A Binder for Bacterial Adenylate Kinase, Worked Through Step by Step

The surface covered here is a mostly greasy one, made of a target strand flanked by helices, with a few lysines at its margin. It belongs to a bacterial adenylate kinase, an enzyme that passes phosphate between adenine nucleotides. All that follows, structures and outcomes alike, was calculated rather than measured at the bench.

Target, adenylate kinase: MIILIAGDTHTGKTILAQKLLEKYKYPYLSIDHLKMGLIRSGQCKLSADSNDMELTNYLWPIVREIIKTCIENSQNMIIEGCYIPFDWEKDFTNEYMKQIQYICLIFSQEYIKHNFQNILKYENIIEKIQS
Starting binder: GIFLVFLDVGGNEEVLDAFVEVRDLYVEVMEKVGEEKAKRVERRLFAVLKRALRAKDAEEKIRLYRNFKKELEDFL

Predicted complex (target, then binder):
């Protein structure tokens, strides 16, 4: 089981990840730690202040393959960060998707107003998976 | 089934605690109920989450989650 927690800074995603870690004893991976590790080791040429889209395009392929590896090995993990693309589910087959729980923390009604199509997309995906 | 949610907790740990309690009981119920009940429970969860997103404050969100927790207990 993978618990994938998305959200911007200060939405409470780290607090939620810590509550789930303490309860389930799952290993925890911060995408921010991965980002800083890759940048400071010289493996990633982006900076910590690079554009969010550039950071996501670099980091997400690494994170998605970690998710696949954990599922293939029957390993649990909590993964938390803000570099998860809204179309992340396109990278997984239904077999992987059955092992992923996605929680997206949002901060304001303005986010809902401007991002409503993304929220509707997830509602439709839930219905498809149920059938 | 797959669990896909959007949460607005406004940095409130009590809202997070109430959500975690609902999530835990939801998982237990989904392991114990048949397919038709599971579909109803999942529709109810989705409806509660949607209302909680539009709730005016943290107290309303907590009440919605607490009430749904009681509903989930009836399926056990």
């Amino acid at each position: 089981m993978i618990i994938l927690i998305a959200g911007d800074t200060h939405t409470g995603k780290t607090i939620l990840a810590q509550k789930l870690l303490e309860k389930y004893k799952y290993p925890y991976l911060s995408i921010d730690h991965l980002k800083m590790g890759l940048i400071r080791s010289g493996q990633c040429k982006l900076s910590a202040d690079s554009n969010d889209m550039e950071l996501t395009n670099y980091l997400w392929p690494i994170v998605r393959e970690i998710i696949k590896t954990c599922i293939e090995n029957s390993q649990n993990m909590i993964i938390e960060g803000c570099y998860i693309p809204f179309d992340w589910e396109k990278d997984f087959t239904n077999e992987y998707m059955k092992q992923i729980q996605y929680i997206c923390l949002i901060f304001s009604q303005e986010y809902i107003k401007h991002n409503f199509q993304n929220i509707l997309k997830y509602e439709n995906i839930i219905e498809k998976i149920q059938s | 089934g797959i669990f896909l949610v959007f949460l607005d907790v406004g940095g409130n740990e009590e809202v997070l605690d109430a959500f975690v309690e609902v999530r835990d009981l939801y998982v237990e119920v989904m392991e114990k109920v048949g397919e038709e009940k599971a579909k109803r429970v999942e529709r109810r969860l989705f409806a509660v989450l949607k209302r909680a997103l539009r709730a005016k404050d943290a107290e309303e969100k907590i009440r919605l989650y607490r009430n749904f927790k009681k509903e989930l207990e009836d399926f056990l």

The binder's first strand, residues 1 to 7, ran beside the target strand from Ile100 to Ile106 and bonded to it backbone to backbone. The binder's first helix lay over the target's Ile15, Leu16, Lys19, Leu20, Lys23 and Tyr24, and its second helix reached Gln109, Ile112 and Ile126. Each step below changed the best design so far, called the reference, which was replaced only when a variant was predicted to do better.

The first step put histidine in place of Phe3 and leucine in place of Val20. Together they were expected to hurt, and the reference stayed as it was. Phe3, on the strand, had packed against the target's Gln101 and paired through its backbone with Tyr102; Val20, on the first helix, had packed against the target's Leu20. Neither new residue could be placed with confidence. Histidine is more polar than phenylalanine, which may have weakened the packing, but the two replacements cannot be separated.

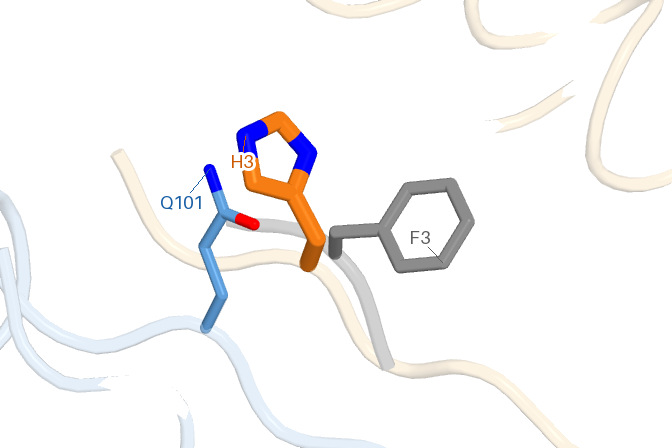
Histidine (orange) in place of the binder's Phe3 (gray), with the target's Gln101 (blue). These views use one predicted model apiece and draw its polar contacts as dashes; only those that persist from model to model count as bonds in the text.

The next step combined serine in place of Gly1, isoleucine in place of Leu4, phenylalanine in place of Arg23 and lysine in place of Asp74. Predicted binding was stronger, and this became the reference. Arg23, on the first helix, had hydrogen-bonded to the target's Tyr24 and Gln101; Phe23 instead packed against Ile3, Leu20, Tyr24, Gln101 and Ile103. Ile4 kept Tyr102 and Tyr122 and exchanged Trp88 and Ile125 for Ile126. Ser1 grazed Lys98 and Gln101, while residue 74 touched nothing before or after. An aromatic ring plausibly suits the greasy patch around Leu20 better than a charged chain, though no replacement was tested alone.

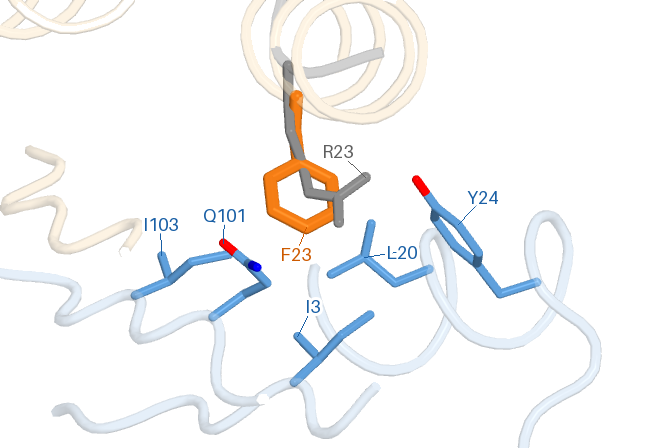
Phenylalanine in place of the binder's Arg23, with the target's Ile3, Leu20, Tyr24, Gln101 and Ile103.

Lysine in place of Glu13 came next, and it was predicted to destabilize the complex; the reference did not change. Glu13, on the first helix, had formed a salt bridge with the target's Lys19. Lys13 made only slight contact there, and Leu53 lost its backbone hydrogen bond to Gln109. The likely reason is charge: two lysines repel, where glutamate and lysine attract.

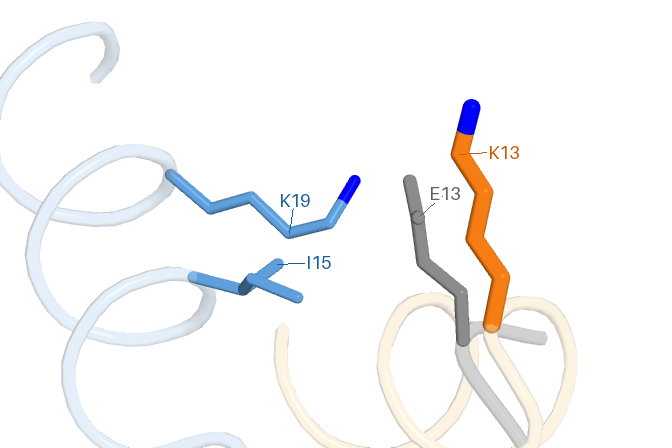
Lysine in place of the binder's Glu13, with the target's Ile15 and Lys19.

Methionine in place of Ile2 was then tried. Predicted binding was essentially unchanged, and Ile2 was kept. On the strand, Ile2 had packed against the target's Met97; Met2 kept that contact and added Ile125 and Ile129. Both side chains are hydrophobic, which may be why the exchange was nearly neutral, but the contacts do not explain why the extra packing brought no gain.

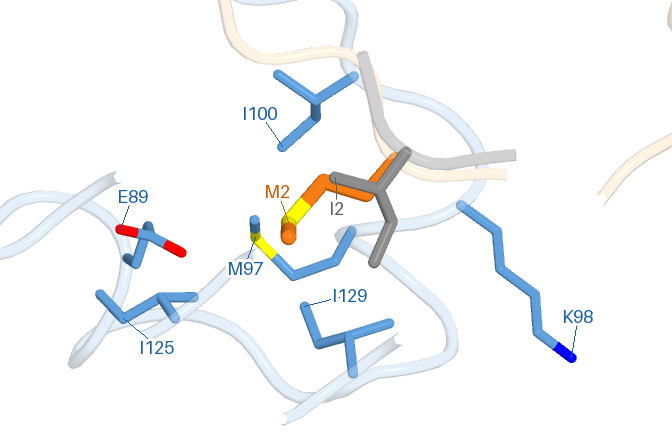
Methionine in place of the binder's Ile2, with the target's Glu89, Met97, Lys98, Ile100, Ile125 and Ile129.

The following step placed isoleucine in place of Phe46, on the second helix. It was predicted to stabilize the complex by a large margin, and it was carried forward. Phe46 had packed against the target's Ile126; Ile46 held that contact and added Gln130. The whole binder also shifted. Ser1 now paired through its backbone with Ile100 and Tyr102, and Ile2 traded Met97 for Trp88, while Phe3 let go of Gln101 and Ile4 of Tyr102. A smaller side chain may have allowed the binder to settle differently, with much of the benefit arising away from position 46.

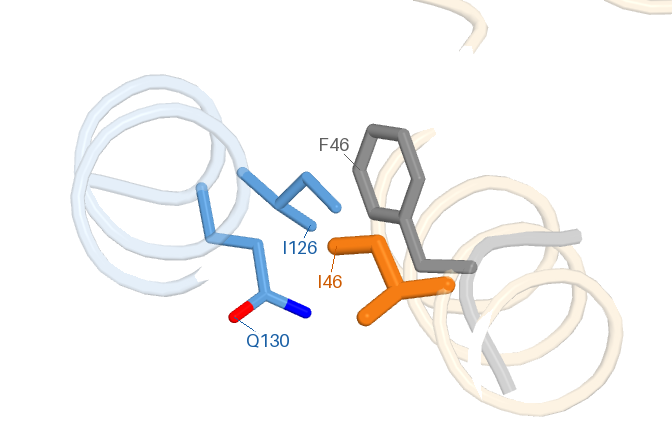
Isoleucine in place of the binder's Phe46, with the target's Ile126 and Gln130.

Two neighbors changed next: lysine in place of Phe6 and tyrosine in place of Asp8. Predicted binding was far weaker, so the reference stood. Phe6, on the strand, had packed against the target's Ser108 and Tyr111, whereas Lys6 only skimmed Ile106 and Gln109. Asp8, in the loop after the strand, had lightly touched Phe107 and Ser108; Tyr8 held nothing steadily. Contacts were also lost by Ile2 with Trp88, Leu7 with Phe107 and Val27 with Gln101. Lost packing is a fair explanation, but this pair alone does not say which replacement was responsible.

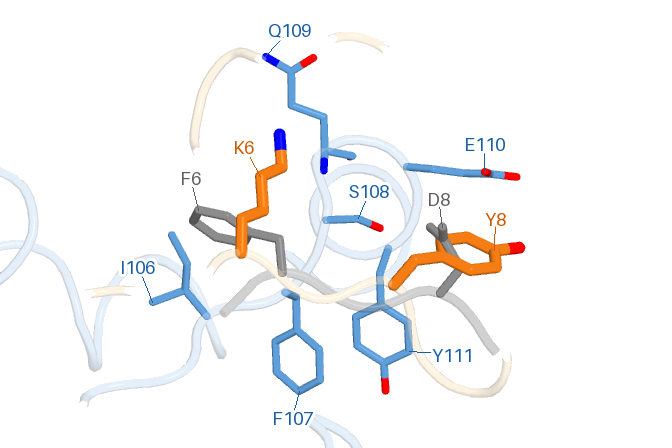
Lysine in place of Phe6 and tyrosine in place of Asp8 on the binder, with the target's Ile106, Phe107, Ser108, Gln109, Glu110 and Tyr111.

Tyrosine in place of Asp8 was then made by itself. It too was expected to hurt badly, and Asp8 remained. The light touch on the target's Phe107 and Ser108 gave way to a residue that could not be placed confidently. Tyrosine is far bulkier than aspartate, and the loop may not accommodate it. This replacement was enough for a large predicted loss, which left the merit of Lys6 open.

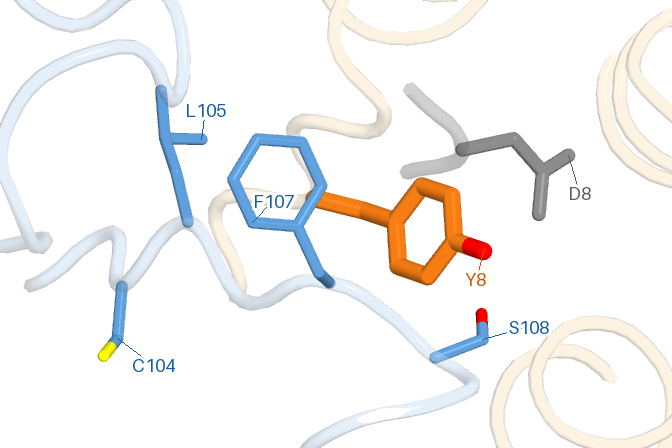
Tyrosine in place of the binder's Asp8, laid onto the earlier design's pose, with the target's Cys104, Leu105, Phe107 and Ser108.

Four replacements followed together: leucine in place of Phe6, glutamine in place of Leu7, tyrosine in place of Phe23 and leucine in place of Ile46. The set was predicted to destabilize the complex severely, and none was kept. Leu6 moved from the target's Ser108 and Tyr111 to Ile106. Gln7 kept its backbone bonds to Ile106 and Ser108 and its packing on Thr11 but lost Leu105 and Phe107. Tyr23 retained all five partners of Phe23. Leu46 dropped Ile126 and Gln130 for a faint touch on Ile129. Polar glutamine is a poor match for Leu105 and Phe107, which may have contributed, but the shares cannot be divided.

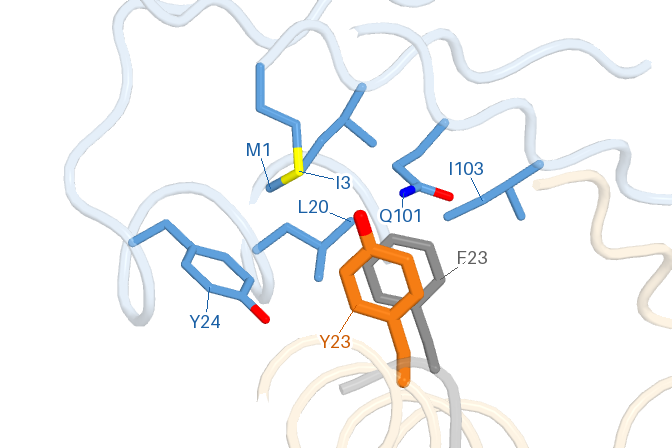
Tyrosine in place of the binder's Phe23, with the target's Met1, Ile3, Leu20, Tyr24, Gln101 and Ile103.

Phenylalanine in place of Leu16 was the next replacement. Predicted binding was weaker, and Leu16 was retained. From the first helix, Leu16 had packed against the target's Ile15, Leu16 and Lys19; Phe16 kept these and added Gly12 and Leu105, while the binder's Phe6 lost Tyr111. The contacts do not account for the result; the larger ring may simply have crowded the site.

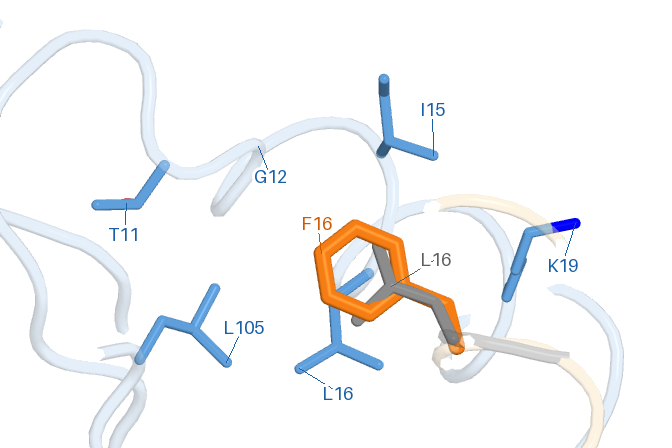
Phenylalanine in place of the binder's Leu16, with the target's Thr11, Gly12, Ile15, Leu16, Lys19 and Leu105.

Lysine in place of Phe6 returned, this time with alanine in place of Val41. The pair was predicted to stabilize the complex, and it became the reference. Lys6 exchanged the target's Ser108 and Tyr111 for Ile106, Phe107 and Gln109. Position 41, on the second helix, had no steady contact either way. Leu53 regained its backbone hydrogen bond to Gln109 but lost Ser108, and Leu7 lost Thr11 and its backbone bond with Ser108. Lysine's long carbon chain can pack on greasy residues while its charge stays in water, a plausible reason, though Ala41's share is unknown.

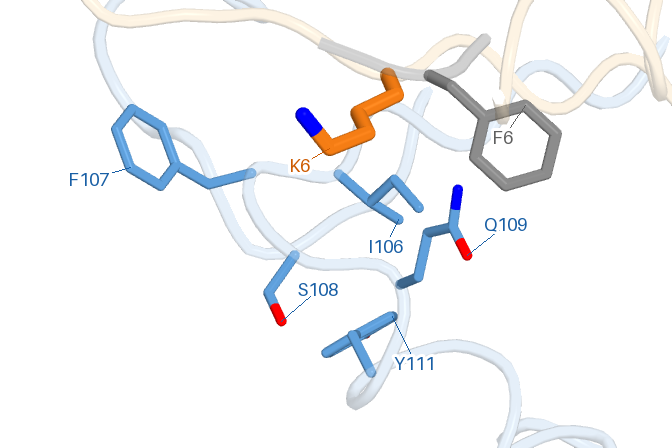
Lysine in place of the binder's Phe6, with the target's Ile106, Phe107, Ser108, Gln109 and Tyr111.

Next came proline in place of Val9 and leucine in place of Tyr65. Together they were expected to hurt greatly, and the reference held. Neither original residue had a steady target contact, and only Pro9 gained one, a light touch on Thr11 and Ile106. The binder shifted, however: Ser1 lost its backbone bonds to Ile100, Gln101 and Tyr102, while Ile2, Phe3 and Ile4 picked up Met97, Gln101 and Tyr102 respectively. The lost strand pairing may explain the drop, whichever replacement caused it.

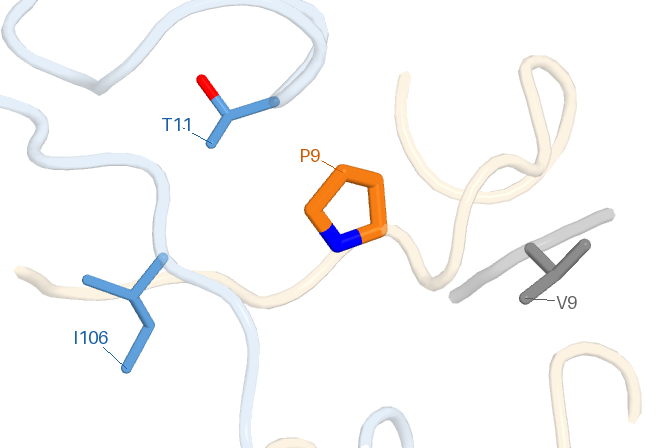
Proline in place of the binder's Val9, with the old binder laid onto the new pose and the target's Thr11 and Ile106.

Tyrosine in place of Asp8 was now joined by proline in place of Val9. Predicted binding was weaker, and both were dropped. Tyr8 touched the target's Phe107 as faintly as Asp8 had, while Pro9 packed against that same residue. The added contact evidently did not compensate, and the contacts do not show why.

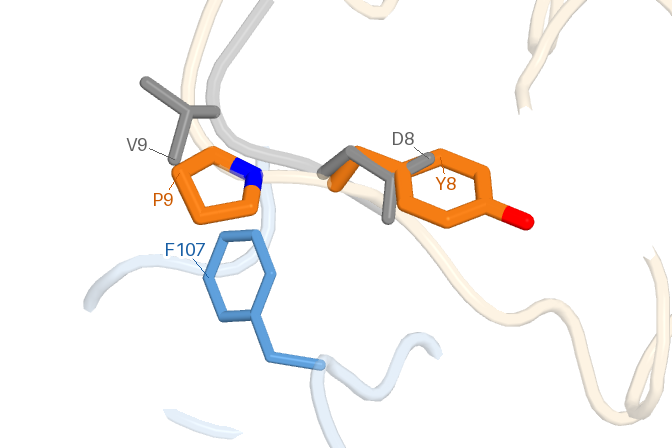
Tyrosine in place of Asp8 and proline in place of Val9 on the binder, with the target's Phe107.

Proline in place of Val9 was then tested alone. It was again expected to hurt, and Val9 stayed. Pro9 had no steady contact of its own, but its surroundings changed: Lys6 traded the target's Gln109 for Ser108, Leu7 gained Thr11 and Glu13 gained Ile15, while Asp17 lost its packing on Lys19 and Leu53 its backbone bond to Gln109. Proline restricts the backbone, which may have disturbed the loop.

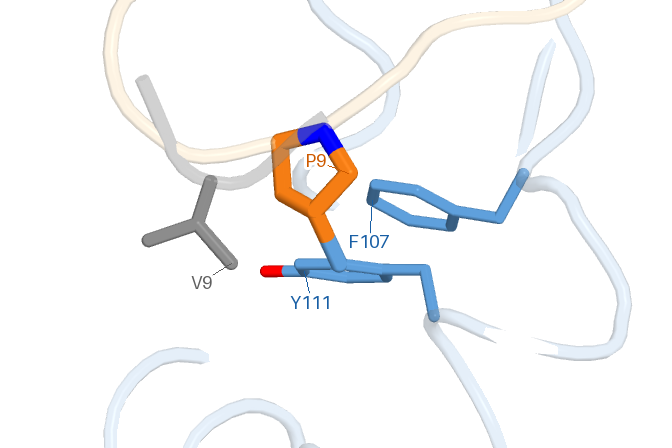
Proline in place of the binder's Val9, with the target's Phe107 and Tyr111.

The next pair was tyrosine in place of Asp8 and isoleucine in place of Leu49. A large loss of binding was predicted, and the reference remained. Tyr8 lost even the slight contact with the target's Phe107, and residue 49, on the second helix, touched nothing before or after. The binder shifted, costing Asp17 its packing on Lys19 and Leu53 both Gln109 and Ile112. Tyrosine's bulk may again be involved, but Ile49 cannot be excluded.

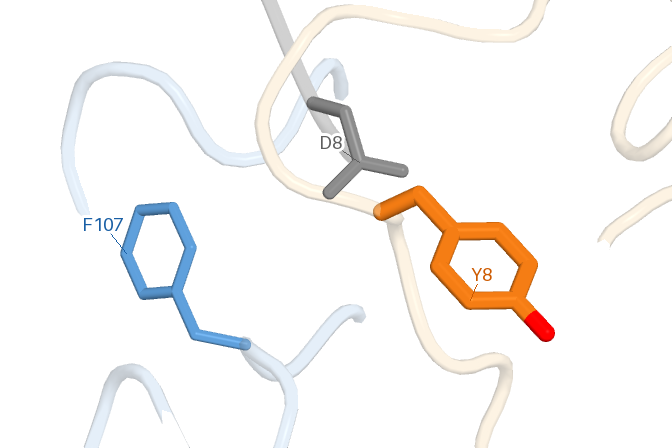
Tyrosine in place of the binder's Asp8, with the target's Phe107.

Four replacements then came at once: leucine in place of Ile4, and glutamine in place of Glu13, Val20 and Arg54. The complex was predicted to be strongly destabilized, and all four were set aside. Ile4 had packed against the target's Ile106, Ile112 and Tyr122, Glu13 had bridged to Lys19, Val20 had covered Lys19, Leu20 and Lys23, and Arg54 had brushed Gln109. None of the new residues could be placed confidently. Uncharged glutamine cannot form Glu13's salt bridge, one likely cost among several possible ones.

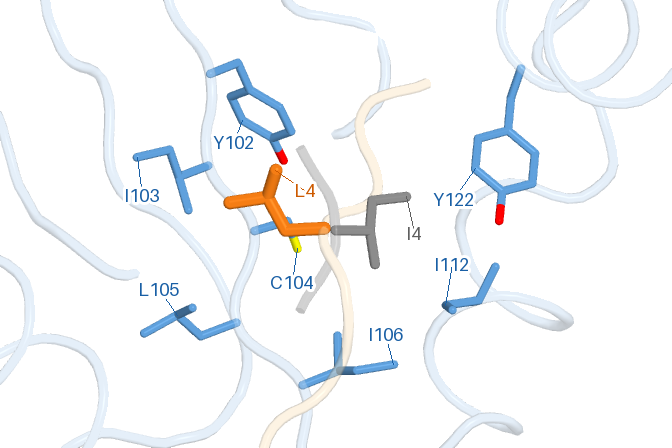
Leucine in place of the binder's Ile4, laid onto the earlier design's pose, with the target's Tyr102, Ile103, Cys104, Leu105, Ile106, Ile112 and Tyr122.

Tyrosine in place of Asp8 was also paired with arginine in place of Leu45. Predicted binding was much weaker, and the reference was unchanged. Tyr8 swapped a faint touch on the target's Phe107 for one on Ser108, and residue 45 had no steady contact before or after. With a shift of the binder, Lys6 lost Gln109, Asp17 its packing on Lys19, and Leu53 its bond to Gln109. Those losses fit the outcome, but neither replacement can be singled out.

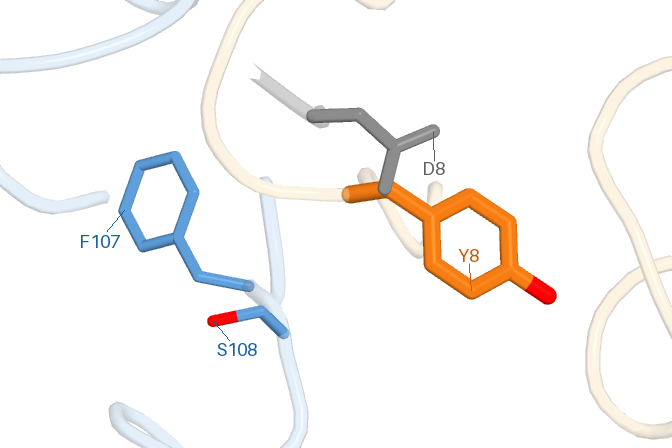
Tyrosine in place of the binder's Asp8, with the target's Phe107 and Ser108.

The best design was therefore the one that gained Lys6 and Ala41, which also carried Ser1, Ile4, Phe23, Ile46 and Lys74. Its predicted binding was far stronger than that of the starting binder.

Best design: SIFIVKLDVGGNEEVLDAFVEVFDLYVEVMEKVGEEKAKRAERRLIAVLKRALRAKDAEEKIRLYRNFKKELEKFL

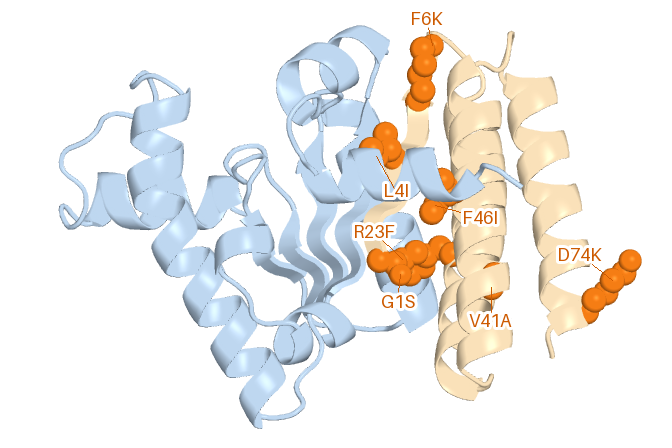
The whole complex, target pale blue and binder pale orange, with the side chains that differ from the start as orange spheres.

For this target, the predictions favor a binder strand whose backbone pairs with the strand from Ile100 to Ile106. Along it, position 4 needs a hydrophobic side chain for Ile106, Ile112 and Tyr122; isoleucine is favored over leucine, but only from combined replacements. Position 2 accepts isoleucine or methionine about equally. Lysine at position 6 looks suitable beside Ile106, Phe107 and Gln109, again without proof in isolation. On the first helix, position 13 wants a negative charge facing Lys19, since lysine there was predicted to hurt by itself. Asp17 and Asp24 make similar salt bridges with Lys19 and Lys23, though neither was varied. Position 16 favors leucine over phenylalanine, and position 23 suits a large aromatic residue against Leu20, Tyr24 and Ile103, with tyrosine's own effect unresolved. On the second helix, isoleucine at position 46 is clearly favored over phenylalanine. The loop calls for the most caution: tyrosine at position 8 and proline at position 9 were each predicted to hurt alone, and no combination containing either was predicted to help.